# Minibinder design against a Rhodobacterales NUDIX domain-containing protein

Target, a NUDIX domain-containing protein from Rhodobacterales: MKAVEKAVAAVVRPVGADLELLLFRHPLAGVQLPKGMVEPGETCTAAALRELHEEPGLHLSVKPQPIGVWNRYIPHRPGKGRVAQKHIWHIFALEVNNPLPNHWHHRAEGSPAEDGLIFEFFWRPLGPRLHKEVQSLFAPSVKKILYHYHQEANLAGP

Starting minibinder: DKLREKILDAVDEFDKDDTIEPEEKDGKLIYFSKNPEKALAILKHLAKQYNVDLIFKDESGKEILIKPN

Co-folded model of the target and the binder:
């Protein structure tokens, strides 16, 4: 089984007492979180920061905080001539306090398949129904992000 | 072929709902889908990005040659 490591960047910002999560609309693949392959010799945290440069065009100095892993199993597909794969999605929170735009467009770079595509970036409140607003493969990641911040809020407050 | 693998990887990354089925016929790779609008959008983009011809087949069995622009 082929193993592939991915880094998922959960960029969150405070809005009053609440949090918002950065999402983007891929013109061919729907609403997603920034994600990319961990390259040989690269740490997962370095991959998360690099993907934020390549996809949204963001240069963040915050330290990525690991918040979970989600495993995707892709079965053997004889018609595709492909062996079975395991994709390991390492999810990192990046908490930003600097002003960022409420929406913007960015021309994707860093891979031949995505070069020149225009991604639309926007924020959504981090809440119990957000997982329904993303492409279905990202729903488990959104749920882990919500759980992480729901658990932190419970620990911090009355 | 490394290029073939790269294109198959890209199709998998764009087609997250797994609606595009590649099949091999007479040494050619043909992409089938019941959702032709989405499949053609993905395949047209990838044909352009990799500068290759791709072949799409709909439910009627009609083959459509997709050329890079």
């Amino acid at each position: 089984m082929k193993a592939v490591e991915k880094a998922v960047a959960a960029v969150v910002r405070p809005v009053g007492a609440d949090l918002e999560l950065l999402l983007f609309r891929h013109p061919l693949a729907g609403v997603q979180l920034p994600k990319g392959m961990v390259e040989p010799g690269e740490t997962c945290t370095a991959a998360a920061l690099r993907e934020l440069h390549e996809e949204p065009g963001l240069h963040l100095s915050v330290k990525p905080q690991p918040i979970g892993v989600w495993n995707r199993y892709i079965p053997h597909r004889p018609g595709k001539g492909r062996v079975a794969q395991k994709h390991i999605w390492h999810i990192f929170a990046l908490e930003v306090n600097n002003p960022l735009p409420n929406h913007w467009h960015h021309r994707a770079e860093g891979s031949p398949a995505e070069d020149g595509l225009i991604f639309e970036f926007f924020w959504r409140p981090l809440g119990p129904r957000l997982h329904k607003e993303v492409q279905s493969l990202f729903a488990p990641s959104v749920k882990k992000i919500l759980y992480h911040y729901h658990q932190e809020a419970n620990l911090a407050g009355p | 072929d490394k290029l073939r693998e790269k294109i198959l990887d890209a199709v998998d990354e764009f087609d997250k709902d797994d609606t595009i089925e590649p099949e091999e016929k007479d040494g050619k790779l043909i992409y089938f889908s019941k959702n032709p609008e989405k499949a053609l959008a993905i395949l047209k983009h990838l044909a352009k990005q990799y500068n290759v011809d791709l072949i799409f087949k709909d439910e009627s069995g009609k083959e459509i040659l997709i050329k890079p622009n």

All structures and outcomes were computed rather than measured, with effects on binding predicted by scoring modelled interfaces.

1. The first candidate changed binder proline 22 to serine and scored about level with the starting design. Pro22, in the first strand, had rested against target Lys80, whereas serine found no lasting partner. That contact appeared dispensable, and the starting design remained the current lead.

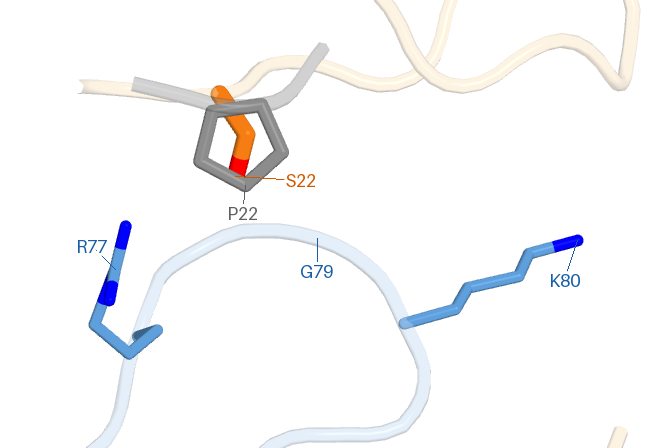
Proline 22 to serine near target Arg77, Gly79 and Lys80, with the old side chain gray, the new one orange and target residues blue. Each close-up shows one of several predicted models, with close polar atoms joined by dashes; a bond that most other predictions lack is treated as absent in the text.

2. Changing glutamate 13 to aspartate, aspartate 17 to glutamate and aspartate 18 to asparagine left the score essentially unchanged. In the first helix, the shorter Asp13 lost salt bridges to target Lys6 and Lys35. In the following loop, neutral Asn18 lost those to target Arg77 and Lys80, while position 17 switched its hydrogen bond from target Gln135 to Ser136. These charge pairs may have contributed little, and the edits were not kept.

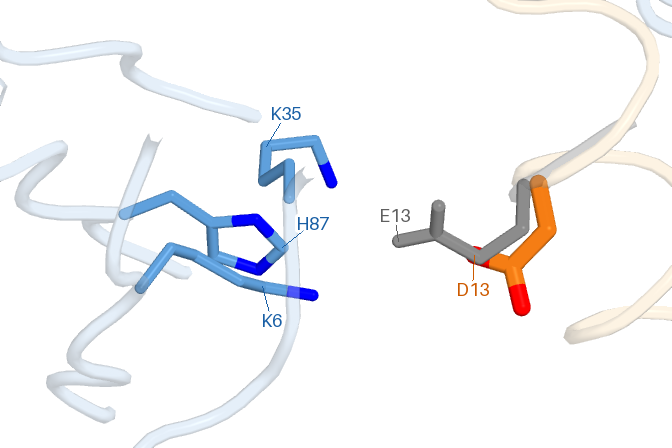
Glutamate 13 to aspartate, with target Lys6, Lys35 and His87.

3. Leucine 8 to arginine, lysine 38 to leucine and histidine 45 to serine gave a candidate far inferior by the score. It could not be placed reliably on the target. Binder Leu8 had leaned on target Arg82, and Lys38 had only grazed target Leu28. His45, in the second helix, had lain against target Leu28 and Leu117 and hydrogen-bonded to the Ala113 backbone. Losing that ring or bringing a positive charge near Arg82 could each have hurt, but neither was tested alone.

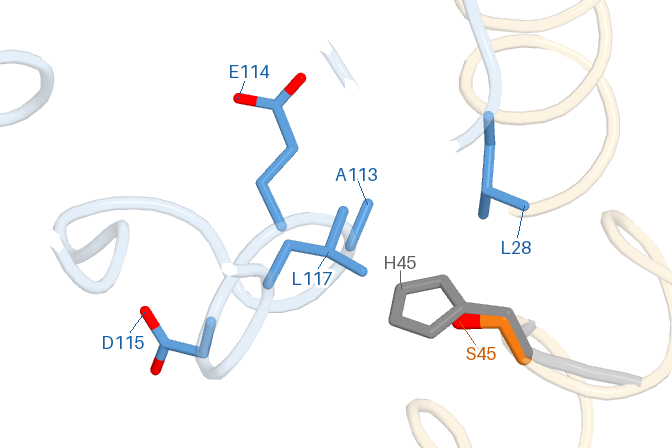
Histidine 45 to serine, laid onto the earlier design's pose, with target Leu28, Ala113, Glu114, Asp115 and Leu117.

4. Leucine 8 to phenylalanine roughly tied with the current lead and was not adopted. The ring met target Lys80 instead of Arg82, and salt bridges from binder Glu5 to target Arg82 and binder Glu13 to target Lys6 disappeared. This first-helix site evidently had room for an aromatic group.

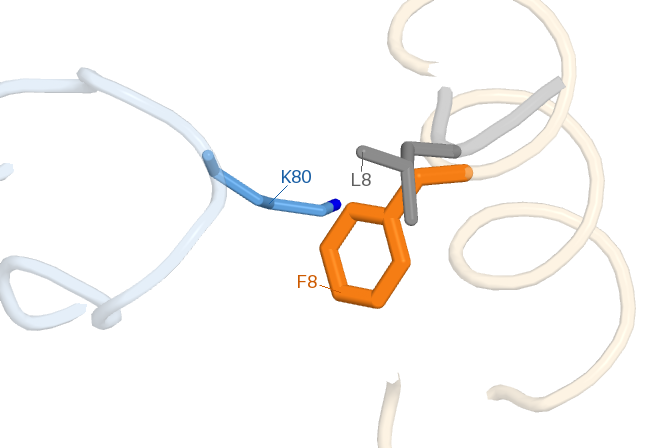
Leucine 8 to phenylalanine beside target Lys80, with the old binder laid onto the new pose.

5. With aspartate 17 changed to glutamine, the candidate was inferior by the score. Binder Asp17 had hydrogen-bonded to target Gln135, but glutamine only brushed Gln135 and Ser136. The missing bond was a plausible cause, since the equally long glutamate in candidate 2 had kept a hydrogen bond in this region.

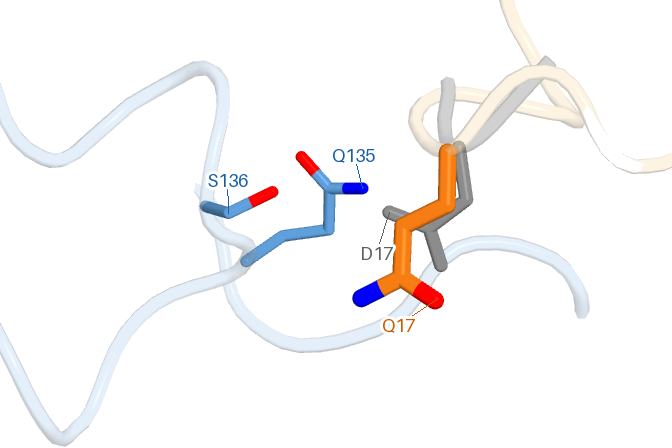
Aspartate 17 to glutamine, with target Gln135 and Ser136.

6. Glutamate 21 to glutamine, proline 22 to phenylalanine and isoleucine 42 to valine together proved inferior to the current lead. Neutralizing binder position 21 removed its salt bridge with target Arg77, while Phe22 lay against target Lys80 as proline had. In the second helix, the smaller Val42 lost a faint contact with target Leu28. The cost could not be assigned to any one edit.

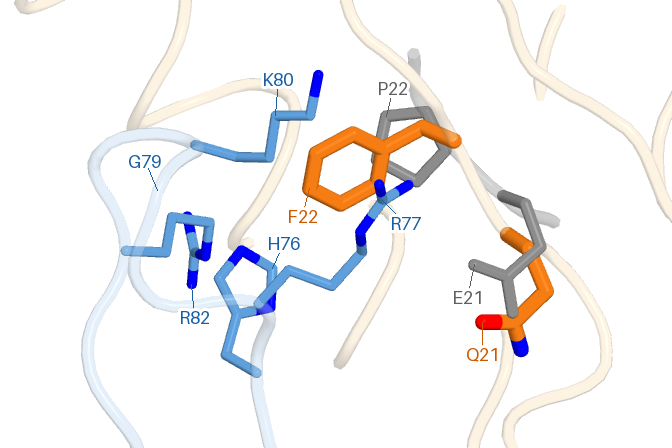
Proline 22 to phenylalanine and glutamate 21 to glutamine, with target His76, Arg77, Gly79, Lys80 and Arg82.

7. This candidate combined glutamate 5 to alanine, aspartate 18 to glutamate and tyrosine 50 to proline, and by the score it was greatly inferior. No dependable binding arrangement emerged. Binder Glu5 had paired with target Arg82, Asp18 with target Arg77 and Lys80, and Tyr50 had covered target Pro112 and Ala113. Proline removed that aromatic surface and, lacking a backbone NH, may have disturbed the second helix, though its effect was not isolated.

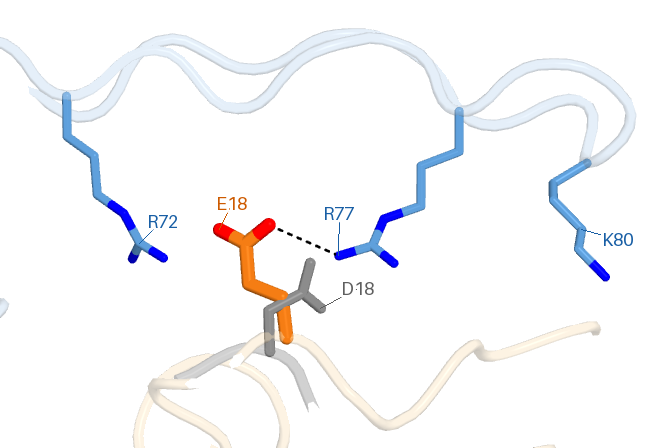
Aspartate 18 to glutamate, with target Arg72, Arg77 and Lys80.

8. Glutamine 49 to asparagine was superior by the score and became the current lead. In the second helix, Gln49 had hydrogen-bonded to the backbone of target Pro112 and Asp115. Asparagine kept those bonds and also reached the Ala113 backbone, as did binder Tyr50. The shorter amide probably let the helix fit this target loop more snugly.

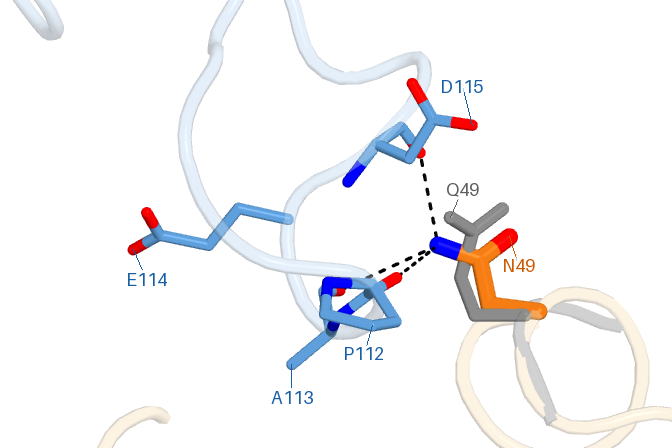
Glutamine 49 to asparagine, with target Pro112, Ala113, Glu114 and Asp115.

9. Leucine 8 to tyrosine, glutamate 21 to aspartate and isoleucine 42 to leucine produced a markedly inferior score. Binder Tyr8 only skimmed target Lys80 and Arg82, and binder Glu5 lost its salt bridge to Arg82. Position 21, unpaired in the current lead, gained a salt bridge to target Lys80, while position 42 still just grazed target Leu28. These modest differences did not readily explain so large a drop.

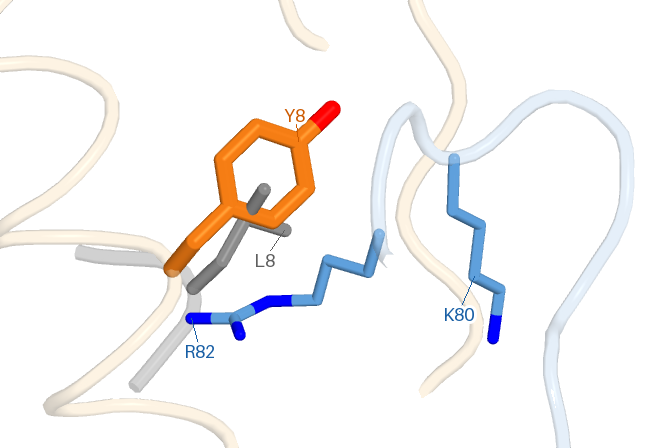
Leucine 8 to tyrosine, with target Lys80 and Arg82.

10. Phenylalanine 14 to isoleucine, aspartate 15 to glycine and aspartate 17 to asparagine made a superior candidate, and all were carried forward. At the end of the first helix, Ile14 stayed against target His26 and Leu28 but exchanged Ala113 and Glu114 for Ala29. Gly15, like the aspartate, had no persistent partner, and Asn17 hydrogen-bonded to target Ser136 rather than Gln135. Binder Asp9 and Asp12 gained salt bridges to target Lys6 and Arg72, respectively, and binder Lys16 moved away from the like-charged target Lys35. A smaller hydrophobic side chain and a more flexible loop may have allowed this adjustment together.

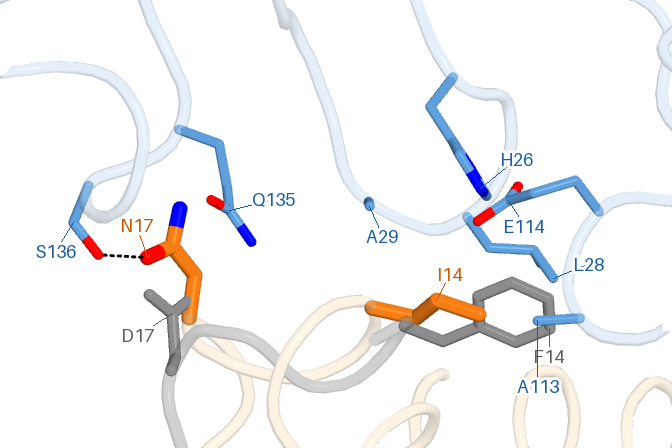
Phenylalanine 14 to isoleucine and aspartate 17 to asparagine, with target His26, Leu28, Ala29, Ala113, Glu114, Gln135 and Ser136.

11. By the score, isoleucine 14 to tyrosine was inferior to the current lead. Tyrosine retained the contacts with target His26, Leu28 and Ala29, reached Ala113 and Glu114, and hydrogen-bonded to the Ala113 backbone. However, binder Asp9 lost its salt bridge to target Lys6, and binder Asn49 lost its packing against target Pro112. The bulky ring seemed to gain local contacts at the expense of the fit elsewhere.

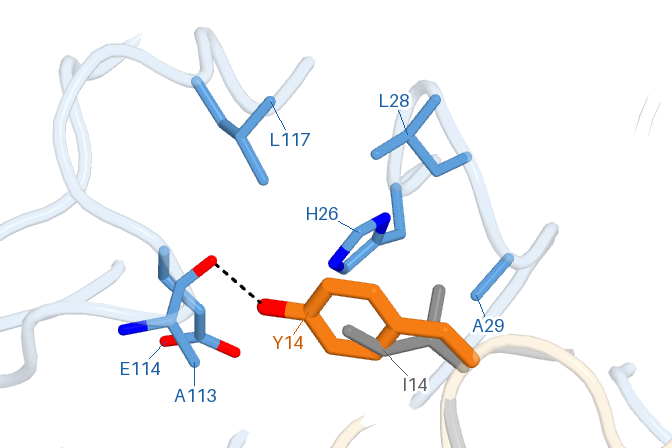
Isoleucine 14 to tyrosine, with target His26, Leu28, Ala29, Ala113, Glu114 and Leu117.

12. Leucine 8 to tyrosine, lysine 16 to glutamate and glutamate 23 to glycine yielded a superior score and a new current lead. Binder Lys16 had touched target Leu137 but sat near the positive Arg72. Glutamate removed that likely repulsion, met target Ala29 and hydrogen-bonded to Gln135. Tyr8 maintained contact with target Arg82, while Gly23 gave up a salt bridge to target Lys80.

The binder also settled differently: its Ala10 met target Ala113, its Asp12 paired with target Lys6, and its Glu13 left target Lys6 and Lys35 to hydrogen-bond with Ser111. The charge reversal was an appealing explanation, but was not tested separately.

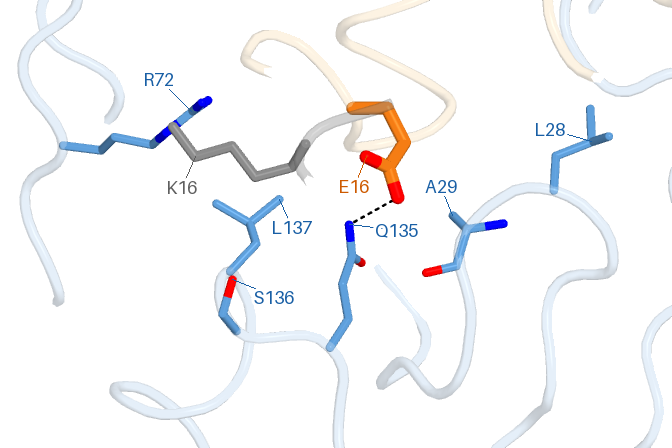
Lysine 16 to glutamate, with target Leu28, Ala29, Arg72, Gln135, Ser136 and Leu137.

13. The combination of proline 22 to serine, proline 36 to alanine and isoleucine 55 to valine was far inferior by the score. Binder Ser22 formed hydrogen bonds with target Lys80, where proline no longer held a contact. Positions 36, in the second helix, and 55, in the third strand, engaged the target neither before nor after. The binder reoriented, recovering earlier salt bridges but losing the new links to target Ala113, Lys6 and Ser111 from its Ala10, Asp12 and Glu13. Since Ser22 had been harmless on the starting design, changes within the binder's fold may have contributed.

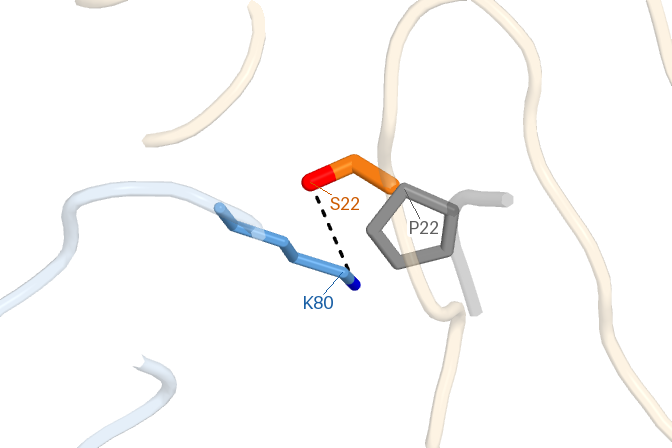
Proline 22 to serine beside target Lys80.

14. Glutamate 16 to phenylalanine scored as inferior, so glutamate stayed. The ring spread over target His26, Leu28 and Ala29 but could not keep the hydrogen bond to Gln135. Binder Ala10, Asp12 and Glu13 again lost their new links. Extra hydrophobic contact apparently did not compensate for the polar interaction and the alignment that accompanied it.

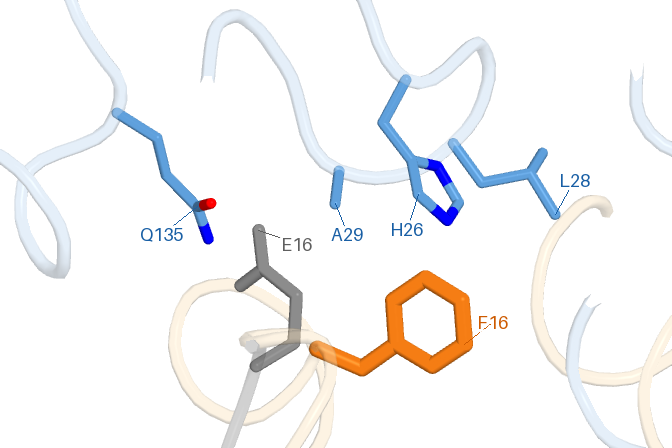
Glutamate 16 to phenylalanine, with target His26, Leu28, Ala29 and Gln135.

15. Isoleucine 42 to leucine, alone this time, left the candidate much inferior to the current lead. Both side chains only grazed target Leu28. Yet binder Asp12 moved from target Lys6 to Arg77 and Arg82, and binder Ala10 and Glu13 lost their links to target Ala113 and Ser111. The different branching may have altered how the binder's helices packed, which could also have affected candidate 9.

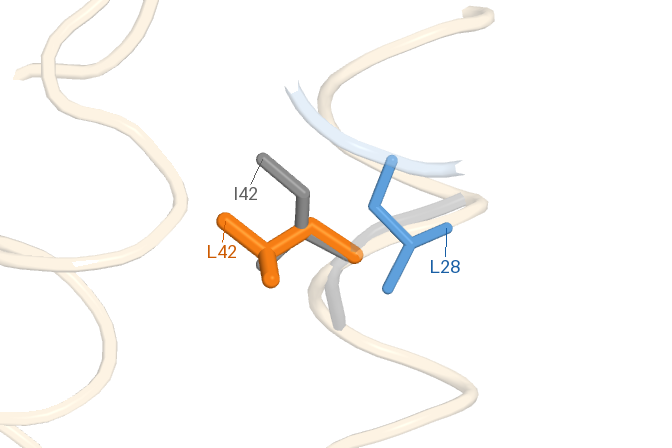
Isoleucine 42 to leucine beside target Leu28.

16. Tyrosine 8 to glutamine, glutamate 16 to lysine and tyrosine 50 to methionine resulted in a far inferior score. The modelled placement was too uncertain to assign new contacts. The edits removed the rings that had met target Arg82 and the Pro112–Ala113 loop, along with the carboxylate bonded to target Gln135. Earlier leads had docked with Lys16, so that residue alone was an unlikely explanation.

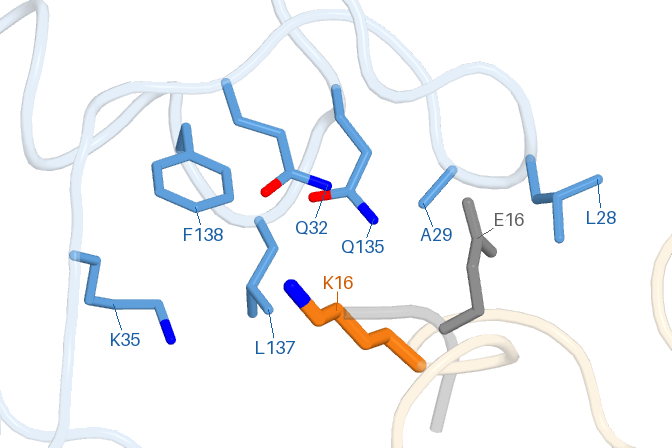
Glutamate 16 to lysine, with target Leu28, Ala29, Gln32, Lys35, Gln135, Leu137 and Phe138.

Candidate 12 was the best overall and was far superior to the starting design by the score, with a confidently predicted interface. It carried the edits from candidates 8, 10 and 12.

Final minibinder: DKLREKIYDAVDEIGENDTIEPGEKDGKLIYFSKNPEKALAILKHLAKNYNVDLIFKDESGKEILIKPN

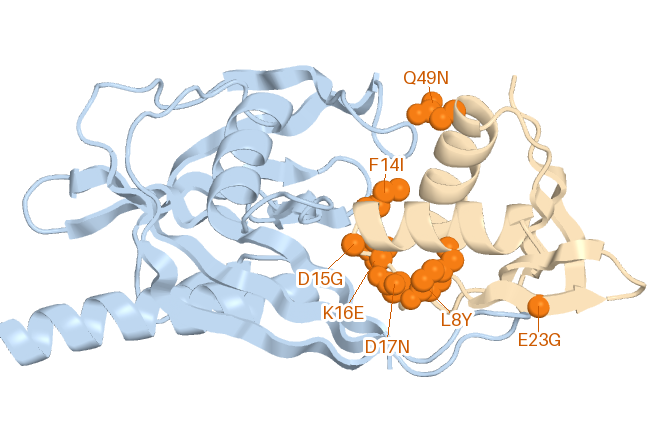
The final complex, with the target pale blue, the binder pale orange and side chains that differ from the start as orange spheres.

The predictions favored a binder that covered the target's Leu28 patch and hydrogen-bonded to the nearby Ser111–Asp115 loop. Binder position 14 suited a compact hydrophobic residue, isoleucine, against target His26 and Leu28. In the second helix, the preferred set was His45 against target Leu28 and Leu117, a short amide at 49 for the loop backbone, and Tyr50 over target Pro112 and Ala113. Of those three, only position 49 was tested alone.

In the favored pose, binder Tyr8 lay against target Arg82, the small Ala10 met Ala113, Asp12 paired with Lys6 and Glu13 bonded to Ser111. The binder's loop used the Gly15 backbone and the acidic Glu16 to hydrogen-bond with target Gln135, and Asn17 to bond with target Arg72.

The predictions argued against tyrosine at binder position 14, phenylalanine at 16, glutamine at 17 and leucine at 42, and, less directly, against removing the rings at 45 and 50. Added salt bridges to target Arg77, Lys80 or Arg82 did not reliably improve predicted binding, and preserving the fit across both helices appeared to matter more.